Scientist: The target is a PTS EIIA type-1 domain-containing protein from Lactiplantibacillus: MFKLSAPVRGHHVTLSNDSALLLAIHPTDLAIYAPLNGEIVALTSNSARIIGLDGQLYRLALTDPNGNFEWQVRIGDSVSPISLLGTLRQNLSKAAIVTCEQISVQATKVEHQSYAFNY

The starting nanobody, numbered sequentially along its chain, is: EVQLVESGGGLVQAGGSLRLSCVASGIIKNTFAMAWYRQPPGNERDWVATIIYDRTFYADSVKGRFTVSRDNAKNTLYLQMNSLEPEDTATYYCWDNDRRIWGQGTLVTVSS

Colleague: All structures and binding changes here are computed rather than measured, with a prediction model scoring each variant's interface.

Scientist: The first mutant is Asn97His/Arg100His, in the binder's CDR3. Asn97 hydrogen-bonds to the target backbone at Leu62 and Asp64 and rests on Thr63, while binder Arg100 bonds to target Asn68 and the Pro65 backbone. How do histidines fare?

Colleague: They are far inferior by the score, so the starting design remains the parent. Both bond to target Asn46, and of the old hydrogen bonds only the one to Leu62 survives. Two salt bridges appear elsewhere, but apparently cannot offset the lost bonds and some lost packing.

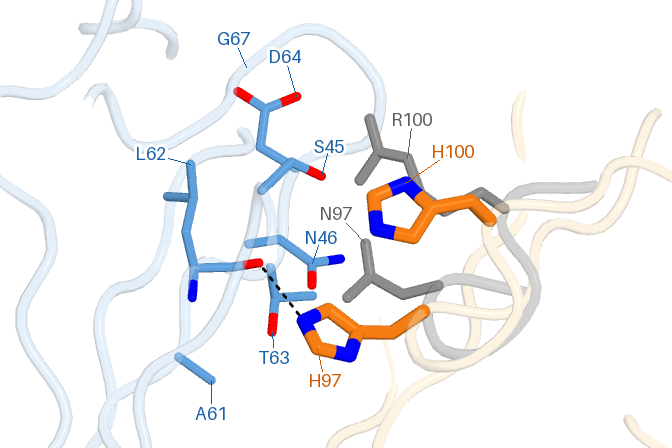
Asn97His/Arg100His, with old side chains gray, new ones orange, and target residues including Asn46, Leu62 and Asp64 blue. Dashes in these pictures mark polar contacts in a single prediction; some don't hold up in repeat predictions, and the text doesn't count them.

Scientist: What about Tyr53Asn/Asn97His? Tyr53, in CDR2, lies against target Ala20, Leu21 and Glu101, and hydrogen-bonds to that glutamate.

Colleague: This is also far inferior, and the model cannot place the binder reliably. Both histidine mutants lack the Asn97 amide, which may suit the target's exposed backbone, but neither isolates that replacement.

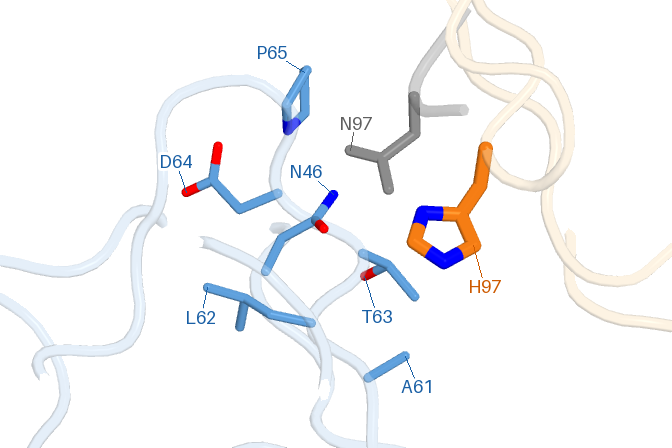
Asn97His beside target Leu62, Thr63 and Asp64.

Scientist: Binder Asp54, in CDR2, only grazes target Asp18 and Ser19. What does Asp54Gln do?

Colleague: It scores level with the parent and is not kept. Glutamine finds no lasting contact, suggesting that this position contributes little.

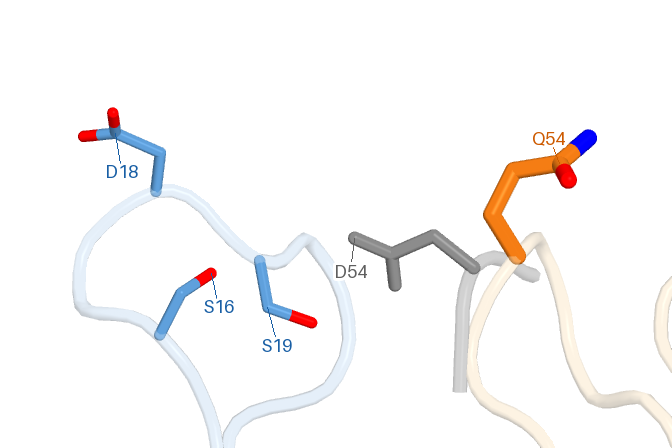
Asp54Gln near target Ser16, Asp18 and Ser19.

Scientist: Trp95, in CDR3, sits against target Pro65. What happens with Trp95Ser?

Colleague: By the score it is far inferior, with no dependable binding arrangement. Aromatic faces pack well against proline rings, and binder Tyr37 and Trp102 touch the same proline. A small serine probably leaves a gap in that cluster.

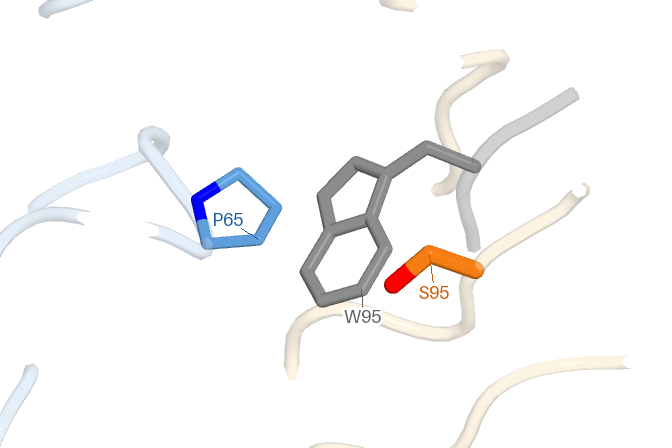
Trp95Ser beside target Pro65.

Scientist: And Asp54Glu/Phe57Leu? Binder Asp54 is peripheral, while Phe57, also in CDR2, covers target Val13 and Ile97.

Colleague: The pair is far inferior to the parent, and its placement is uncertain. Since position 54 tolerates glutamine, I suspect the loss of the aromatic ring, although glutamate could contribute.

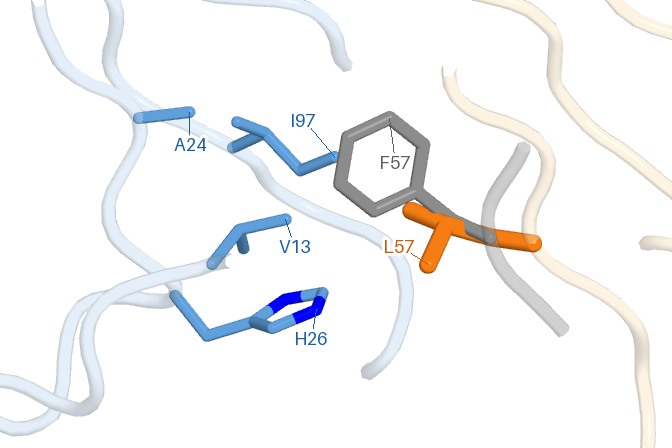
Phe57Leu with target Val13, Ala24, His26 and Ile97.

Scientist: Asp54Ser/Arg100Gln replaces that peripheral aspartate and the arginine bonded to target Pro65 and Asn68. How does it compare?

Colleague: It is superior by the score and becomes the parent. Ser54 has no stable contact, and Gln100 just brushes target Asn46, so the contacts don't explain the gain. The arginine's hydrogen bonds appear dispensable, but neither replacement can take the credit alone.

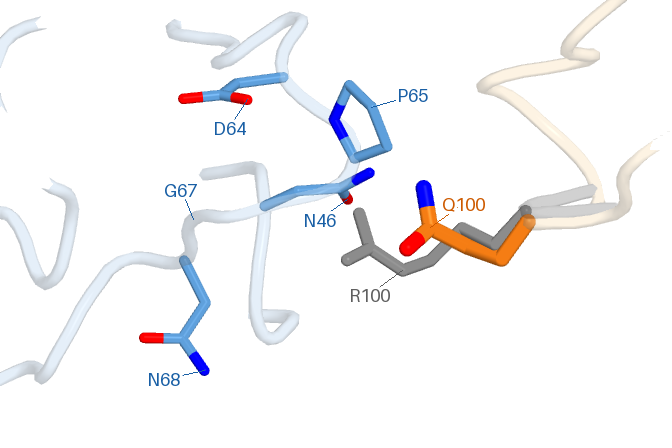
Arg100Gln near target Asn46, Pro65 and Asn68.

Scientist: Next is Ile28Thr/Tyr53Ile. Ile28, in CDR1, has no regular partner, and binder Tyr53 meets target Ala20, Leu21 and Glu101.

Colleague: This mutant is superior, and both replacements carry forward. Thr28 makes no steady contact, while Ile53 keeps target Ala20 and Leu21 and gives up Glu101. A compact hydrophobic side chain may suit those two nonpolar residues, though position 28 could also matter.

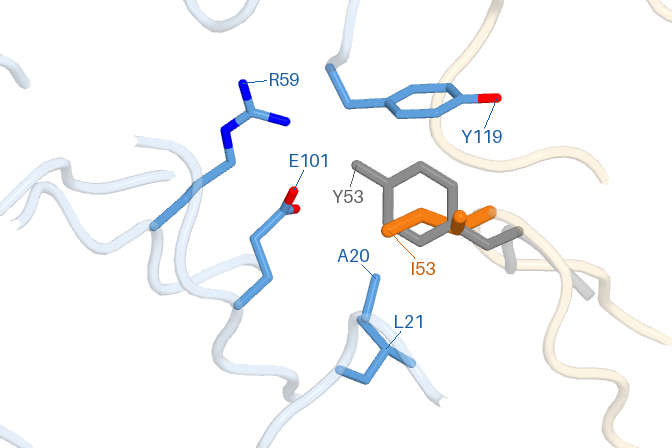
Tyr53Ile with target Ala20, Leu21 and Glu101.

Scientist: How does Trp95Met fare, at the tryptophan lying on target Pro65?

Colleague: It comes out far inferior, without a trustworthy docked position. Methionine is hydrophobic and fairly large, yet it fails as serine does. I infer that the site needs the broad, rigid ring.

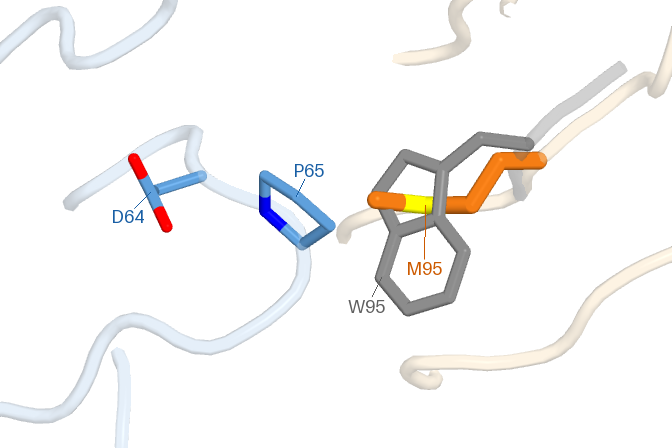
Trp95Met beside target Asp64 and Pro65.

Scientist: In this parent, Asn30 of CDR1 touches target Tyr119, and binder Ile53 touches target Ala20 and Leu21. What about Asn30Ser/Ile53Tyr?

Colleague: The score rates it inferior. Ser30 loses the contact with target Tyr119, while the restored tyrosine regains its bond to target Glu101. That fits a preference for isoleucine at 53, but the serine may share the blame.

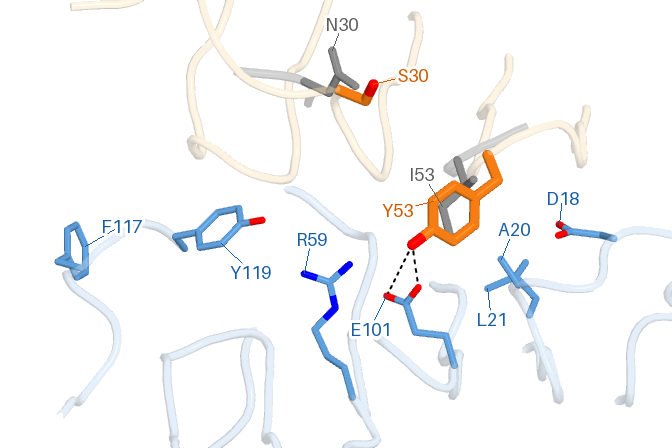
Asn30Ser/Ile53Tyr with target Ala20, Leu21, Glu101 and Tyr119.

Scientist: What does Phe57Leu do alone? The ring now contacts target Val13, Ala24 and Ile97.

Colleague: That single replacement is far inferior, and the model settles on no convincing complex. Leucine is nonpolar too, so this patch probably requires the reach and flat shape of phenylalanine. This could also account for the earlier result with Asp54Glu/Phe57Leu.

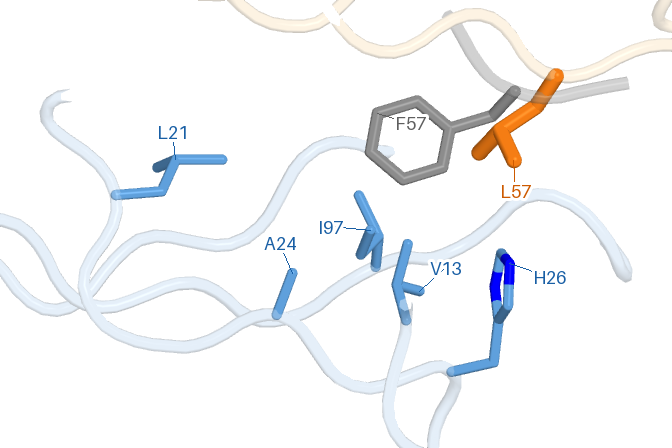
Phe57Leu among target Val13, Leu21, Ala24 and Ile97.

Scientist: Consider Thr28Asn/Arg55Met. Binder Thr28 has no steady partner. Arg55, in CDR2, bonds to the backbone of target Thr14 and lies along Leu15 and Leu21.

Colleague: The score is about unchanged, so the parent stays. Asn28 remains unengaged. Met55 loses the hydrogen bond but rests against target Leu15, Ser16, Ser19 and Leu21, and the broader packing may compensate.

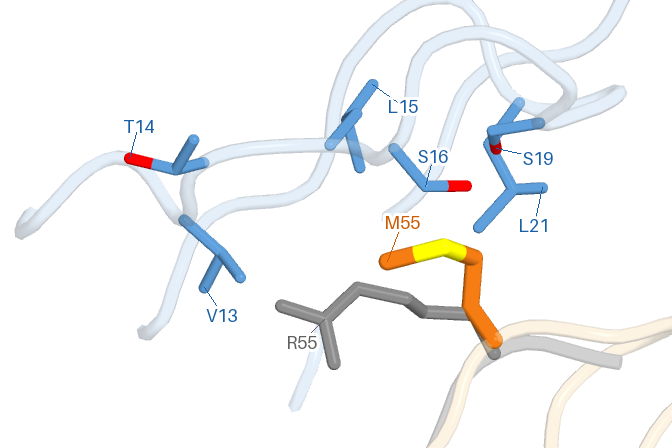
Arg55Met with target Thr14, Leu15, Ser16, Ser19 and Leu21.

Scientist: And Phe32Tyr/Ile52Leu? Phe32, in CDR1, contacts target Leu21, Ala61, Glu101 and Tyr119. Ile52, in CDR2, fits among target Leu21, Thr63 and Ile97.

Colleague: Together they are far inferior, and no reliable arrangement emerges. Either the added hydroxyl or the altered branching could disturb the packing around target Leu21. This mutant cannot separate them.

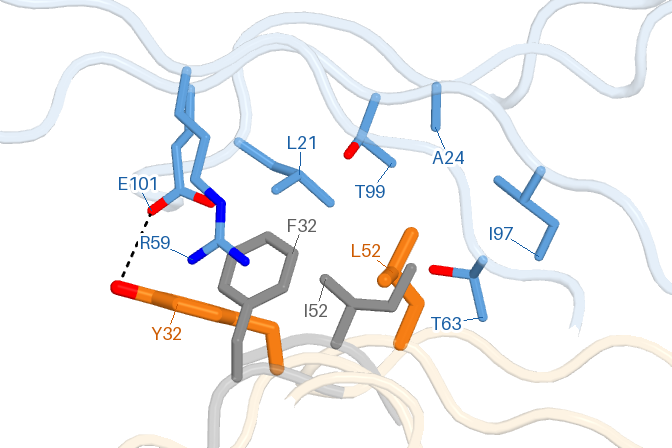
Phe32Tyr/Ile52Leu with target Leu21, Thr63, Ile97 and Glu101.

Scientist: Asn30Gly/Ala33Asp changes two CDR1 residues, which touch target Tyr119 and Thr63 respectively. What is predicted?

Colleague: A far inferior score. Gly30 only skims target Asn118, while binder Asp33 and Asp98 form salt bridges with target Arg59. The binder shifts, and its Phe32 leaves target Ala61 and Glu101. The new charge may pull it out of a better fit, or glycine may loosen the loop.

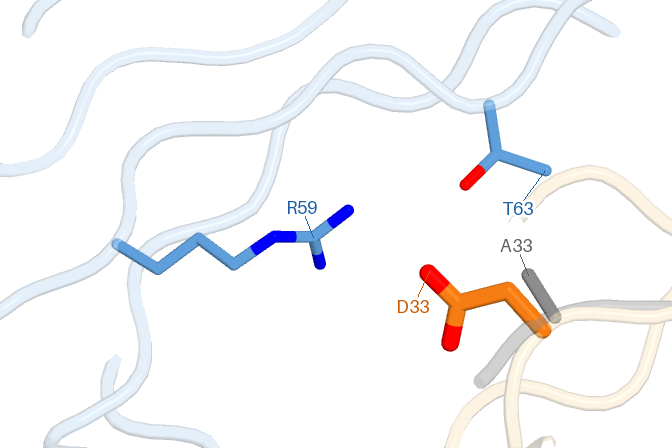
Ala33Asp near target Arg59 and Thr63.

Scientist: What about Phe32Tyr by itself, at the ring touching target Leu21, Ala61, Glu101 and Tyr119?

Colleague: It is comparable to the parent and is not adopted. Tyr32 lies against target Arg59, Ala61 and Glu101 and hydrogen-bonds to Thr99. The hydroxyl seems tolerated, which points to Ile52Leu, alone or in combination, as the trouble in Phe32Tyr/Ile52Leu.

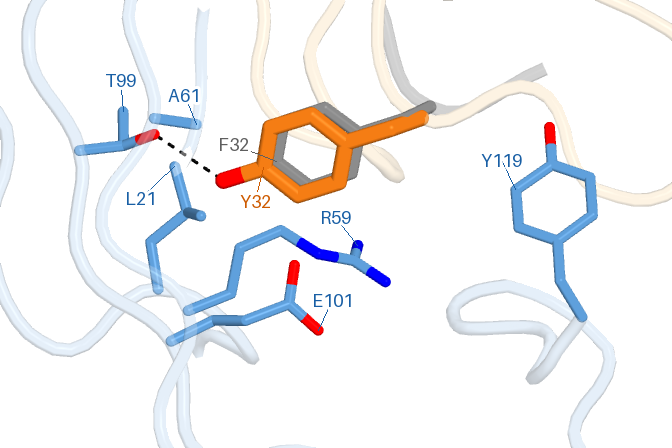
Phe32Tyr with target Arg59, Ala61, Thr99 and Glu101.

Scientist: Lys29Glu reverses a charge in CDR1, where the lysine scarcely reaches target Phe117. Does it matter?

Colleague: The two designs are about equal by the score, and lysine stays. Glu29 holds no persistent contact, so the charge here probably has little bearing on the interface.

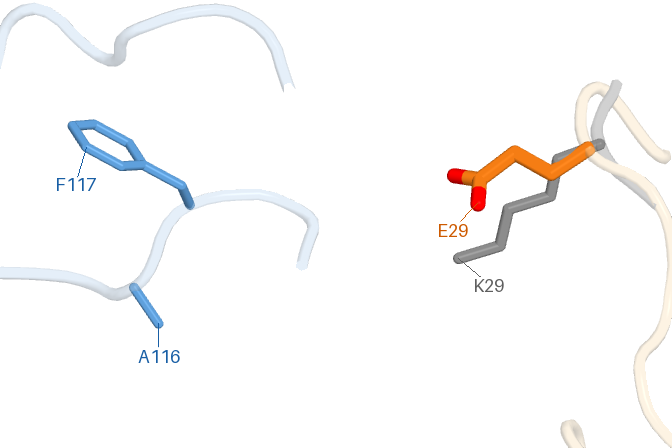
Lys29Glu near target Ala116 and Phe117.

Scientist: How about Thr31Leu/Arg55Tyr? Thr31, in CDR1, lightly touches target Tyr119, and binder Arg55 engages target Thr14, Leu15 and Leu21.

Colleague: This one is inferior. Leu31 has no stable partner, while Tyr55 keeps both target leucines and bonds to the Ser16 backbone. Binder Asp98 gains a salt bridge to target Arg59, but binder Phe32, Thr50 and Ile52 each lose a packing contact. The bulkier replacements may unsettle the central fit.

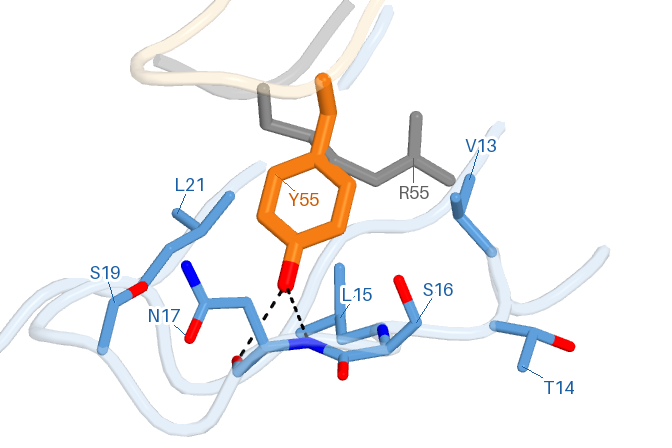
Arg55Tyr with target Thr14, Leu15, Ser16 and Leu21.

Scientist: Thr28Ser/Phe32Leu alters the binder's unengaged threonine and its ring against target Leu21, Ala61, Glu101 and Tyr119. Where does it rank?

Colleague: It is inferior to the parent. Ser28 makes no steady contact, and Leu32 retains only target Glu101. With tyrosine tolerated at 32, the likely cause is the lost aromatic surface, though that replacement is not isolated.

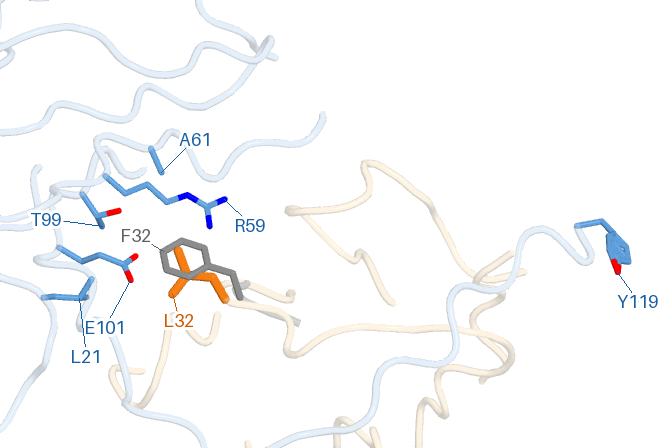
Phe32Leu with target Leu21, Ala61, Glu101 and Tyr119.

Scientist: What does Arg55Gln do, given the arginine's bond to target Thr14 and its packing along Leu15 and Leu21?

Colleague: By the score it is superior, making it the new parent. Gln55 keeps both leucine contacts and hydrogen-bonds to target Ser19 and the Ser16 backbone. A slim, neutral amide seems to fit this loop. Methionine offers packing without the bonds, and tyrosine bonds to Ser16 but brings more bulk.

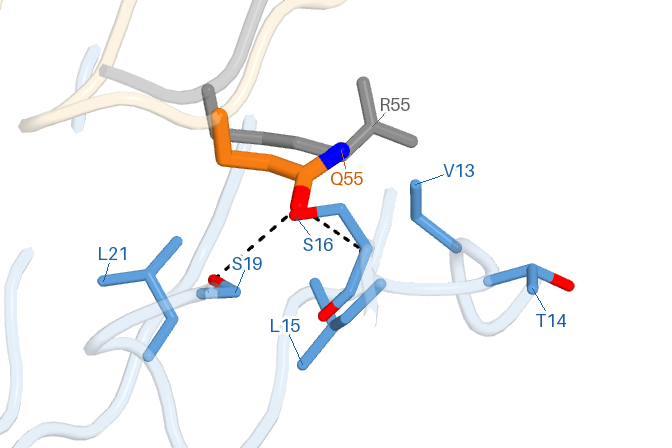
Arg55Gln with target Leu15, Ser16, Ser19 and Leu21.

Scientist: And Asn30Gln? In this parent, binder Asn30 has no consistent contact with the target.

Colleague: It roughly ties with the parent, so asparagine stays. The longer amide finds no partner either, which probably explains the lack of change.

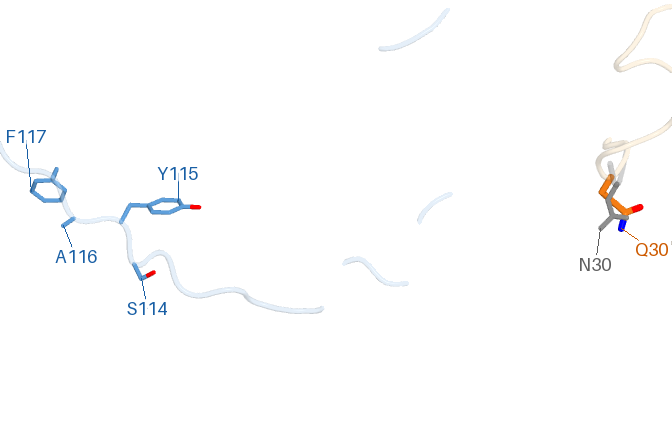
Asn30Gln near target Ser114, Tyr115, Ala116 and Phe117.

Scientist: Which design is best overall?

Colleague: The one carrying Ile28Thr/Tyr53Ile/Asp54Ser/Arg55Gln/Arg100Gln. It is far superior to the start by the score, and its interface is predicted with confidence. Its sequence is: EVQLVESGGGLVQAGGSLRLSCVASGITKNTFAMAWYRQPPGNERDWVATIIISQTFYADSVKGRFTVSRDNAKNTLYLQMNSLEPEDTATYYCWDNDRQIWGQGTLVTVSS

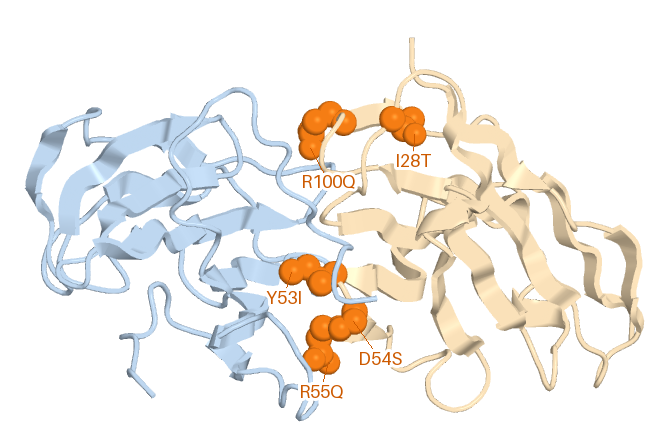
The whole final complex, with the target pale blue, the binder pale orange and side chains that differ from the start as orange spheres.

Scientist: So what does this target want from a binder?

Colleague: The predictions favor aromatic rings at three sites. Binder Trp95 joins Tyr37 and Trp102 around target Pro65. Binder Phe57 covers target Val13, Ala24 and Ile97. Phenylalanine or tyrosine at binder position 32 lies against target Arg59, Ala61 and Glu101.

They also favor keeping the binder's small Ala33 and branched Ile52 against target Thr63, and its Asn97 bonded to the target backbone at Leu62 and Asp64, though that evidence comes from paired replacements. Framework Trp47 and Thr50 add packing but are untested. The target loop from Leu15 to Leu21 appears to prefer glutamine at binder position 55 and, less certainly, a compact hydrophobic residue at 53. Binder positions 28, 29 and 54 look permissive, and 100 need not be arginine.

For predicted binding, avoid trading the key rings for smaller side chains, even hydrophobic ones, and avoid gaining salt bridges at the expense of the central packing.